# A nanobody against a cyanovirin-N domain from Rhizoctonia solani

The target is a cyanovirin-N domain-containing protein from the fungus Rhizoctonia solani. The site considered here is mostly loops, with a few strand residues alongside.

Target sequence: MRFTTIVTLSFITAAFGAPFAKRQEQLNGNVLFCTERDFAGVCARTPPTDGGCKGLNDIFNRNISSFQIEPEGAFVCVLWSDANCQGSNPGGWIRASIADLSVINFENTASSYQCKSA

Starting binder, a 120-residue nanobody: QLQLVESGGGLVQAGGSMRLSCAASGTFRLPLVGWHRQAPGKQRELVARILKRNIYYDDSVKGRFTISRDNTKNTVYLQMNSLKVEDTAVYYCAAVDPRDVEDGIDYKYWGQGTQVTVSS

Folding the sequences together gives this model.
Amino acid sequence: MRFTTIVTLSFITAAFGAPFAKRQEQLNGNVLFCTERDFAGVCARTPPTDGGCKGLNDIFNRNISSFQIEPEGAFVCVLWSDANCQGSNPGGWIRASIADLSVINFENTASSYQCKSA
Amino acid sequence: QLQLVESGGGLVQAGGSMRLSCAASGTFRLPLVGWHRQAPGKQRELVARILKRNIYYDDSVKGRFTISRDNTKNTVYLQMNSLKVEDTAVYYCAAVDPRDVEDGIDYKYWGQGTQVTVSS
């Protein structure tokens, strides 16, 4: 497992009797992200998985300006500058709505995100 | 209801230049627009796409074609330079529904097309 150290925080399922691998469940609620501030432009709305890293596709990669969690407080997310939840992040978990990602110095910067239960 | 109207096509000599325009009807804002082309007997193919500062070009046109947007006119352009006979096609602009974009791009709105013919 070339990337086991990244994934192995741990986690638990598979056939039972197997190593501890946690099944990634879909979180209740959605992330919404848009290419313009104030949730304008082109948008995607999708429920994230718990702990899973999701890459932004070609449309949204380094091209989002607003991000929110629906409903507020359903879970928390972090944005990453590089694919596969690597690189820099804005230094905290997002819990609600950021209509203007420039206020956390992350406008047009995110390439991936991950979310988790609050 | 929404209409996309292409203009600017015509006949041009190989090595020449041409600029296509795509205008949206009314006050519609179309944040993601792509230029596509279809040569006779061929499948329609994406040539260039613009979304804010995110720009895509097909490898066959990279360095020769430039997509741009004039926000004041709600118009997207395709500047085509160093034209080749192989660029002969009907050119279409197309747009997505801004609220329905997910993995993959589904162009929902299409213009009627403008013919570009490059003579040798």

Residues are numbered sequentially along each chain, not by an antibody scheme. The target's site mixes hydrophobic side chains, such as Val42, Ile59 and Phe60, with polar ones, such as Thr35, Asn63 and Asn108. All the structures and binding effects below come from computation, and none has been measured. The starting nanobody cannot be placed reliably on the target, and it stands as the best design so far until a mutant improves on it.

## In and around CDR2

Leu51→Phe in the binder's CDR2 gives a predicted poorer binder than the start. The replacement swaps an aliphatic side chain for a larger aromatic one, but neither design has a dependable pose from which to read the cause.

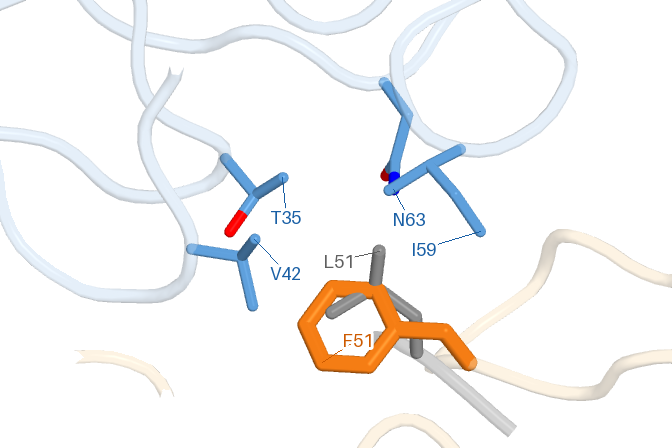
Leu51→Phe, with the old side chain in gray, the new one in orange, and target Thr35, Val42, Ile59 and Asn63 in blue. The close-ups each come from a single predicted structure, whose polar contacts are dashed; some don't hold up in repeat predictions, and the text doesn't count them.

With Arg53→Lys in CDR2 and Asp106→Glu in CDR3, predicted binding is about the same as for the start. Both replacements preserve charge, and the binder's placement stays uncertain.

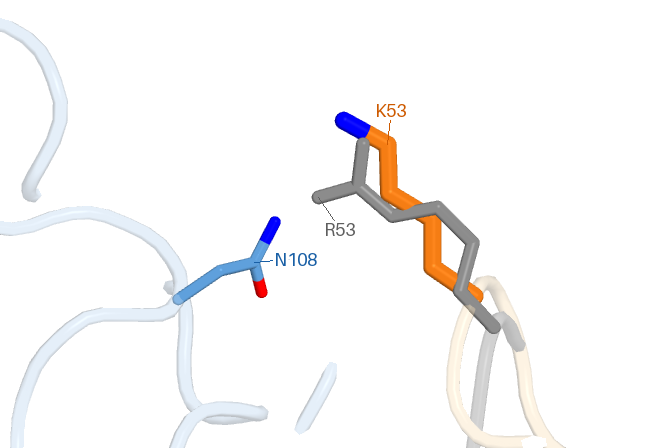
Arg53→Lys beside target Asn108.

Lys52→Arg together with Asn54→Ser, both in CDR2, is computed to be unfavorable. Position 52 keeps its positive charge on a broader group while position 54 gets shorter, but there are no trustworthy contacts to interpret.

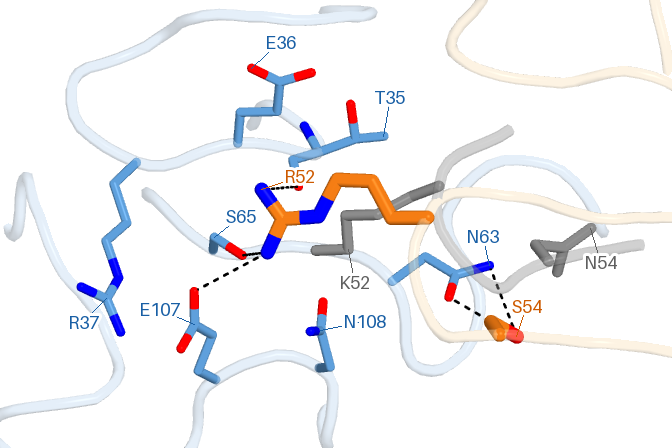
Lys52→Arg and Asn54→Ser, with target residues including Thr35, Glu36, Asn63, Ser65 and Asn108.

The complex bearing Asn54→Ser alone is expected to be about as tight as the starting one, and its geometry is still unresolved. This suggests that the previous loss comes from Arg52, alone or in combination with the serine.

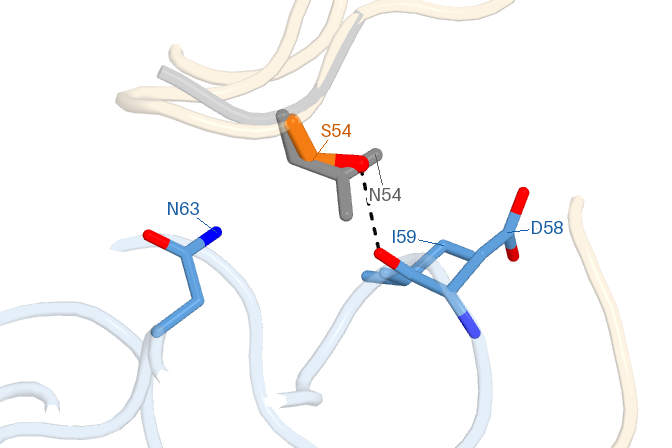
Asn54→Ser near target Asp58, Ile59 and Asn63, with the old binder laid onto the new pose.

Lys52→Ser makes for a poorer predicted binder than the start. Again no pose is reliable, but with both arginine and serine faring badly, I suspect that lysine's particular reach and charged tip matter.

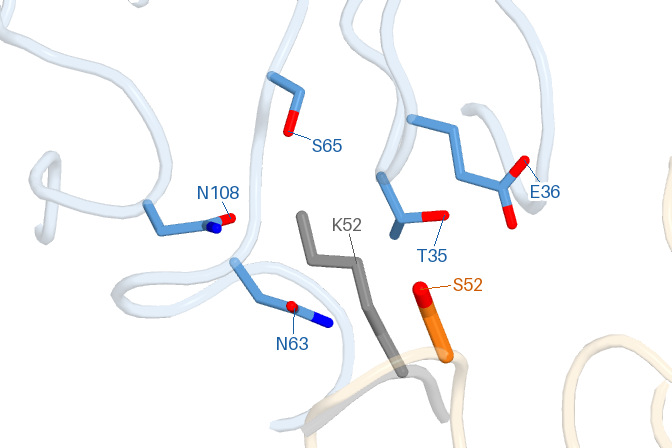
Lys52→Ser among target Thr35, Glu36, Asn63, Ser65 and Asn108.

## Around binder positions 31 and 101

With Asn54→Ser and the CDR3 replacement Val101→Ile in place, modelled binding is roughly level with the start. One extra carbon at position 101 leaves the nanobody without a defined position on the target.

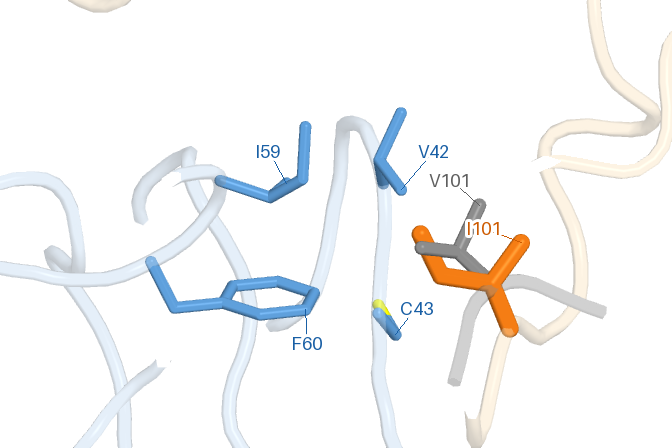
Val101→Ile with target Val42, Cys43, Ile59 and Phe60.

Pro31→Tyr, in CDR1, is predicted to be unfavorable. It frees the backbone from proline's constraint and adds a large ring, but with no settled pose the reason for the loss stays open.

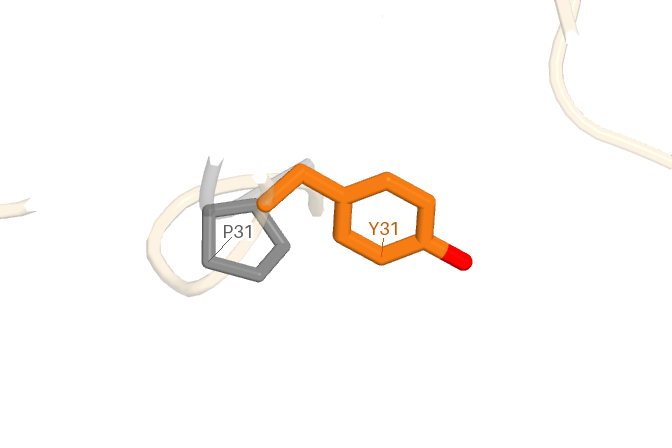
Pro31→Tyr, with the old binder laid onto the new pose and no target residue close enough to draw.

The complex bearing Pro31→Val and Val101→Tyr is predicted to be far tighter than the starting one. A well-defined pose now appears. Binder Val31 lies against target Gly41 and Val42, while Tyr101 rests on target Val42, Ile59 and Phe60 and hydrogen-bonds to Asn57.

A compact hydrophobe plausibly suits the surface around a glycine, and tyrosine can cover a greasy patch while offering a hydroxyl to its polar edge. The replacements arrive together, so neither can take the credit alone. Both are carried forward in the best design so far.

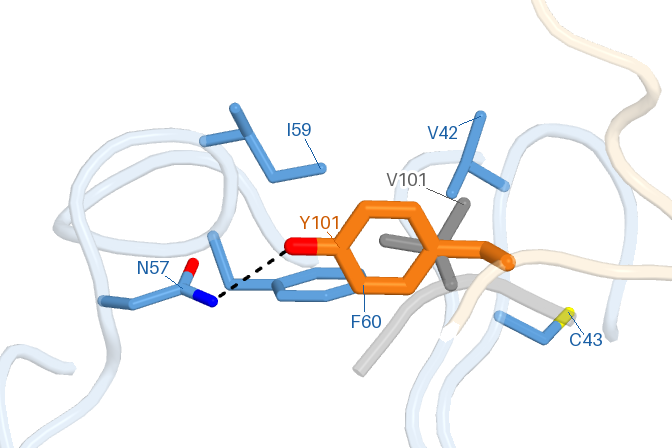
Val101→Tyr with target Val42, Cys43, Asn57, Ile59 and Phe60.

Arg53→Val with Tyr101→Ile gives a far poorer predicted binder than the best design so far. Before the change, binder Arg53 leans on target Asn108 and bonds through its backbone to Asn63, and Tyr101 covers the hydrophobic patch. Afterwards the pose is no longer dependable. Both new side chains are shorter and purely aliphatic, and either could be responsible.

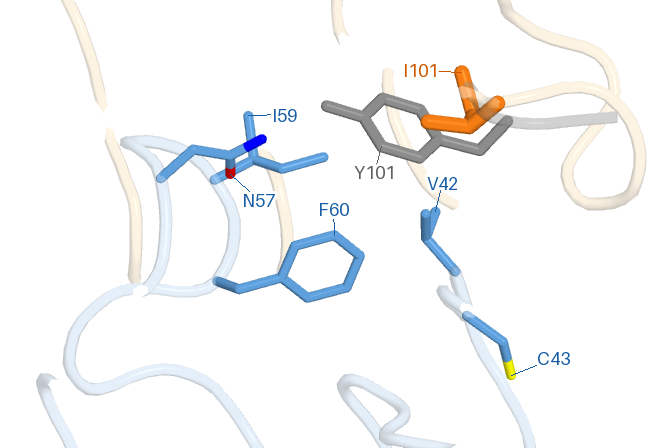
Tyr101→Ile near target Val42, Cys43, Asn57, Ile59 and Phe60, with the mutant laid onto the earlier design's pose.

With Leu32→Val in CDR1 and Pro98→Leu in CDR3, binding is expected to be much weaker. Binder Leu32 only grazes target Val42 and Ile59, and Pro98 sits against Val42, yet the mutant cannot be placed with confidence. Shortening the leucine may open a gap, or losing the proline may loosen CDR3; this pair cannot separate the two.

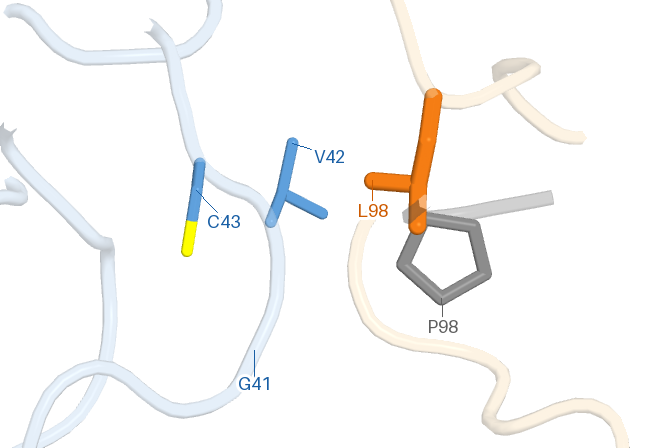
Pro98→Leu beside target Gly41, Val42 and Cys43.

## The middle of CDR3

Glu102→Thr with Gly104→Asp is computed to be favorable. Neither original residue holds a steady contact with the target. The new Thr102 brushes target Cys43, Ala44 and Phe60, while Asp104 makes no lasting contact.

The larger changes are elsewhere. Binder Tyr101 leaves target Val42 and Ile59 for target Leu32 and Cys43, binder Pro98 comes off Val42, and binder Asn54 gains a hydrogen bond to the backbone of target Asn61. I read this as CDR3 reseating itself, though either replacement could drive it. Both join the best design so far.

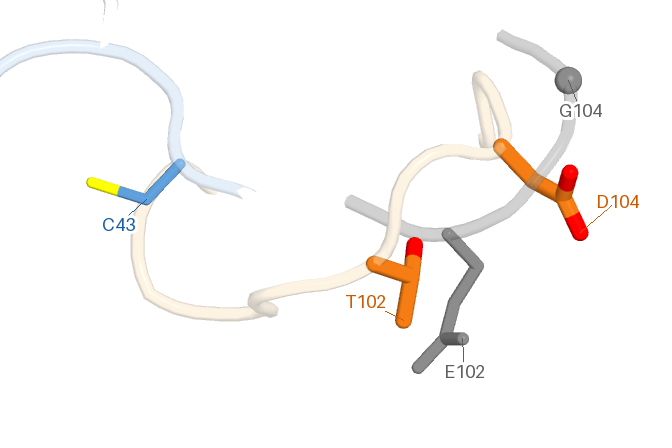
Glu102→Thr and Gly104→Asp with target Cys43.

The complex bearing Tyr101→Phe is predicted to be far looser than that of the best design so far. The tyrosine lies against target Leu32, Cys43 and Arg45, with a main-chain hydrogen bond to the Arg45 backbone. Phenylalanine keeps only Cys43, and binder Asn54 loses its bond to target Asn61. The hydroxyl is the sole chemical difference, so it appears to matter, but it has no evident partner in this pose and the contacts do not fully explain why.

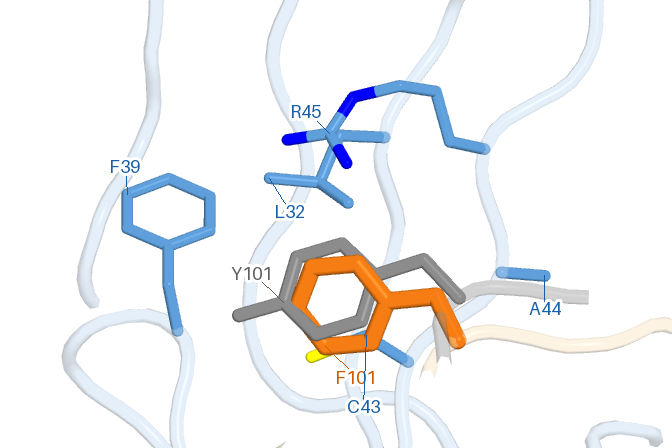
Tyr101→Phe among target Leu32, Phe39, Cys43, Ala44 and Arg45.

Tyr101→Val, a return to the starting residue, yields a poorer predicted binder. Valine contacts target Cys43, Ala44 and Arg45 but gives up target Leu32 and the main-chain bond to Arg45. Next door, binder Thr102 gains a backbone-to-backbone hydrogen bond with Cys43. That fit along the target's strand may be why valine costs less than phenylalanine.

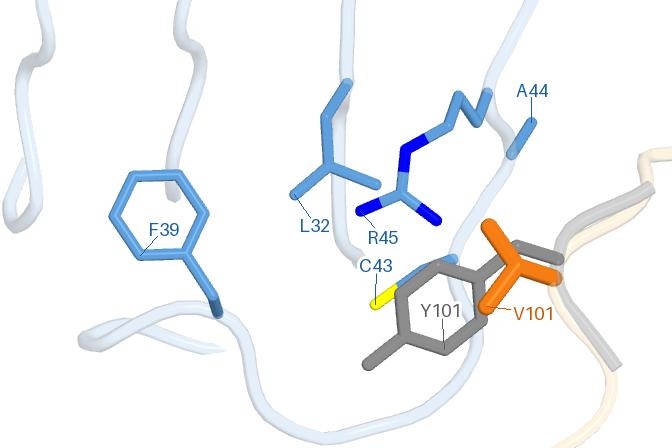
Tyr101→Val among target Leu32, Phe39, Cys43, Ala44 and Arg45.

## The surface around target Ile59 and Asn63

With Lys52→Asp and Thr102→Trp in place, modelled binding is much weaker. Binder Lys52 runs along target Thr35 and Asn63, hydrogen-bonding to their backbones and to Ser65 and Asn108. A short carboxylate could not donate those bonds, and tryptophan may be too bulky where threonine makes only glancing contact. The mutant has no reliable pose, and either replacement could account for that.

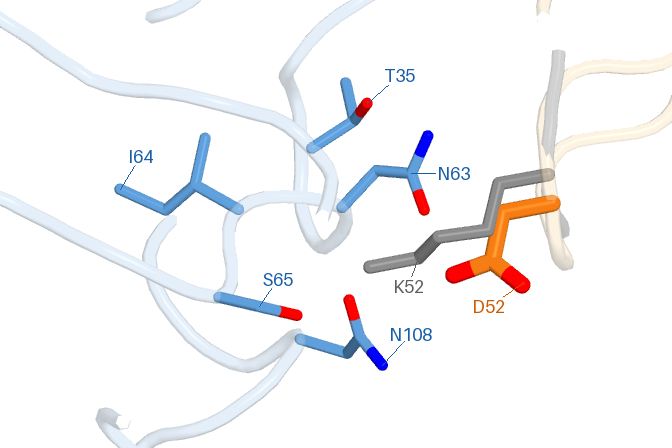
Lys52→Asp with target Thr35, Asn63, Ile64, Ser65 and Asn108.

Leu32→Lys in the binder is predicted to be strongly unfavorable. In the best design so far this leucine rests on target Ile59, and with lysine the placement becomes uncertain. The probable cost is pressing a charged group against a hydrophobic surface that cannot replace the water around it.

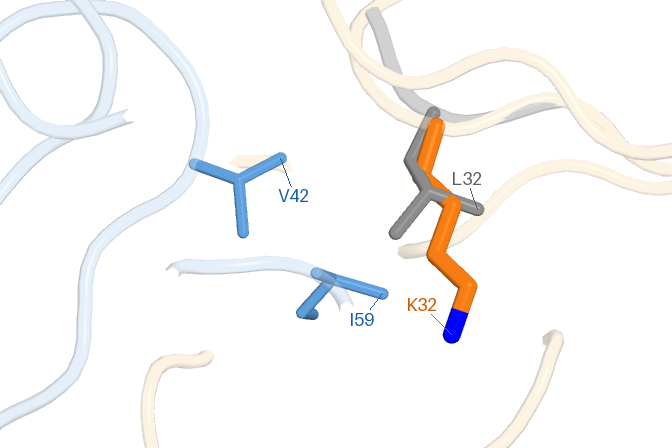
Leu32→Lys near target Val42 and Ile59, with the mutant laid onto the earlier design's pose.

The complex bearing Leu51→Val is expected to be far tighter. Leucine touches target Thr35, Val42 and Ile59. Valine lets go of Thr35 but keeps the hydrophobic partners and the hydrogen bond from its backbone to target Asn63. Nearby, binder Arg53 gains hydrogen bonds to the backbones of target Arg62 and Asn108, although Tyr101 loses its main-chain bond to target Arg45.

The smaller side chain probably lets CDR2 settle more snugly, which fits the earlier loss with phenylalanine. Val51 is carried forward in the best design so far.

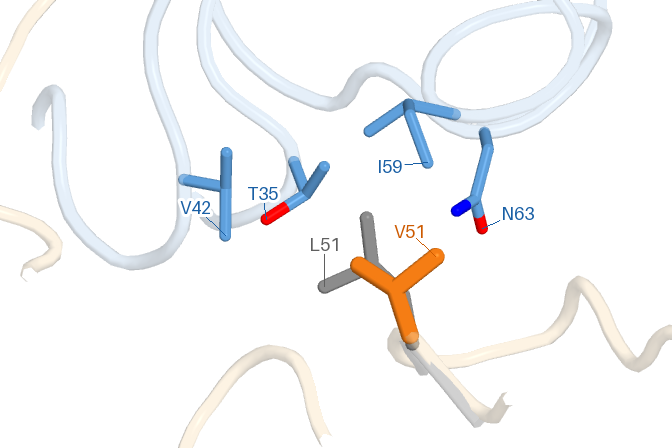
Leu51→Val with target Thr35, Val42, Ile59 and Asn63.

Lys52→Phe with Thr102→Glu gives a far poorer predicted binder, with no dependable pose. A phenyl ring cannot reproduce lysine's hydrogen bonds to target Thr35, Asn63, Ser65 and Asn108. Glutamate also returns a charge to where threonine skims target Cys43, Ala44 and Phe60. Since an earlier design holds a clear pose with Glu102, I suspect position 52 more, though this mutant does not isolate it.

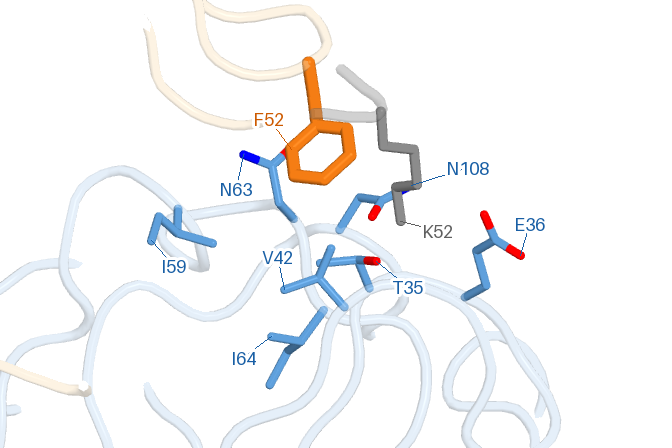
Lys52→Phe with target residues including Thr35, Glu36, Asn63 and Asn108.

With Val31→Pro and Val51→Leu, both returns to the starting residues, computed binding is much weaker. Proline meets target Gly41 and Val42 just as valine does. Leucine regains target Thr35 but lacks the backbone bond to Asn63, and binder Arg53 loses its hydrogen bonds to target Arg62, Asn63 and Asn108. Undoing the valine at 51 could be enough to explain this, so the separate worth of Val31 remains unknown.

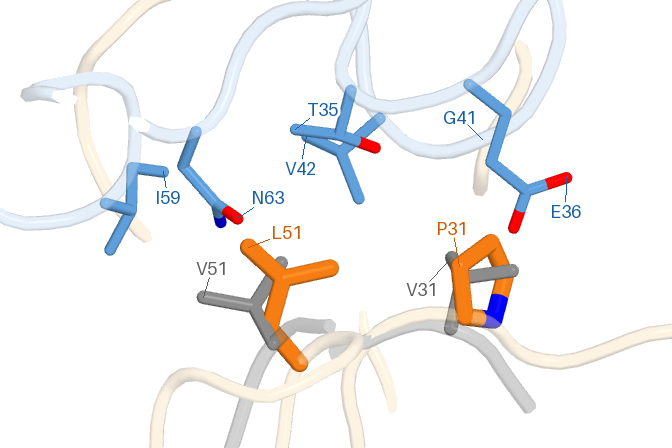
Val31→Pro and Val51→Leu with target Thr35, Glu36, Gly41, Val42, Ile59 and Asn63.

Val51→Phe is predicted to be strongly unfavorable. Valine fits against target Val42 and Ile59, whereas the phenylalanine mutant finds no convincing position. The ring probably crowds this spot, consistent with a preference for valine over leucine, and leucine over phenylalanine.

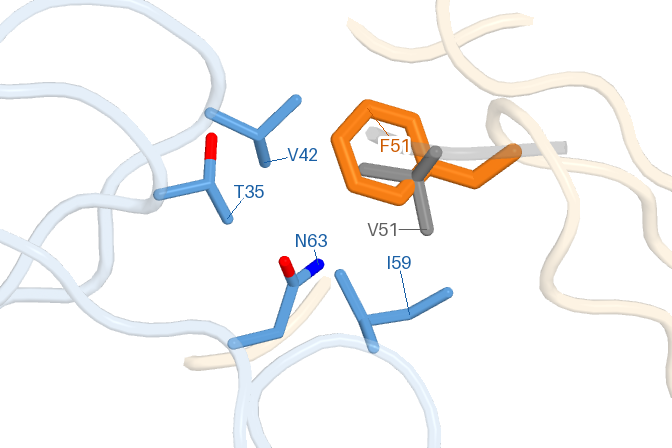
Val51→Phe with target Thr35, Val42, Ile59 and Asn63.

## The interface as a whole

The best design overall carries Pro31→Val, Leu51→Val, Val101→Tyr, Glu102→Thr and Gly104→Asp. It is predicted to bind far better than the start, with a confidently modelled interface.

Final sequence: QLQLVESGGGLVQAGGSMRLSCAASGTFRLVLVGWHRQAPGKQRELVARIVKRNIYYDDSVKGRFTISRDNTKNTVYLQMNSLKVEDTAVYYCAAVDPRDYTDDIDYKYWGQGTQVTVSS

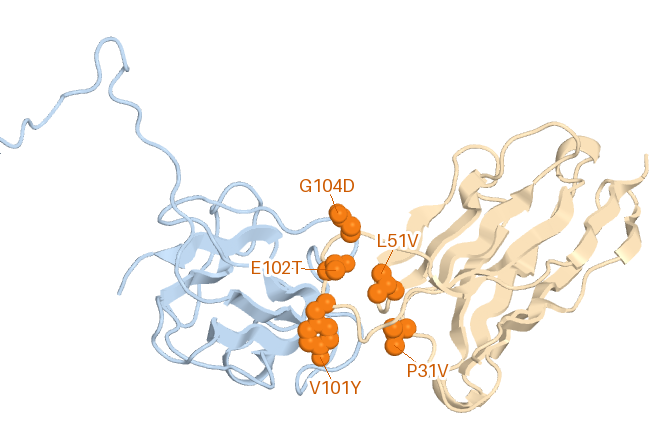
The whole final complex, with the target in pale blue, the binder in pale orange, and side chains that differ from the start as orange spheres.

The predictions favor a binder that covers the target's Gly41, Val42 and Ile59 with modest aliphatic side chains. Binder Val31, Leu32, Val51 and Ile105 do this, with Arg49 also leaning on Ile59. The evidence is clearest at position 51, where valine, the smallest residue tried, does best.

Beside that patch, they favor a polar CDR2. Binder Lys52 reaches the hydrogen-bond acceptors around target Thr35, Asn63, Ser65 and Asn108. Arg53 bonds to the target backbone at Arg62 and Asn108, and Asn54 does so at Asp58 and Asn61. In CDR3 the preference is for tyrosine at 101, lying against target Leu32, Cys43 and Arg45, with Thr102 and Asp104 supported only as a pair. Binder Arg29 forms a salt bridge with target Glu36, and the backbone of binder Asp103 bonds to target Asn57, but no mutant tests either position.

The predictions argue against extra bulk at binder position 51, a lysine at 32, and trading Tyr101 away, even for phenylalanine. They also favor leaving Lys52 alone, since every mutant that replaces it is expected to bind more weakly.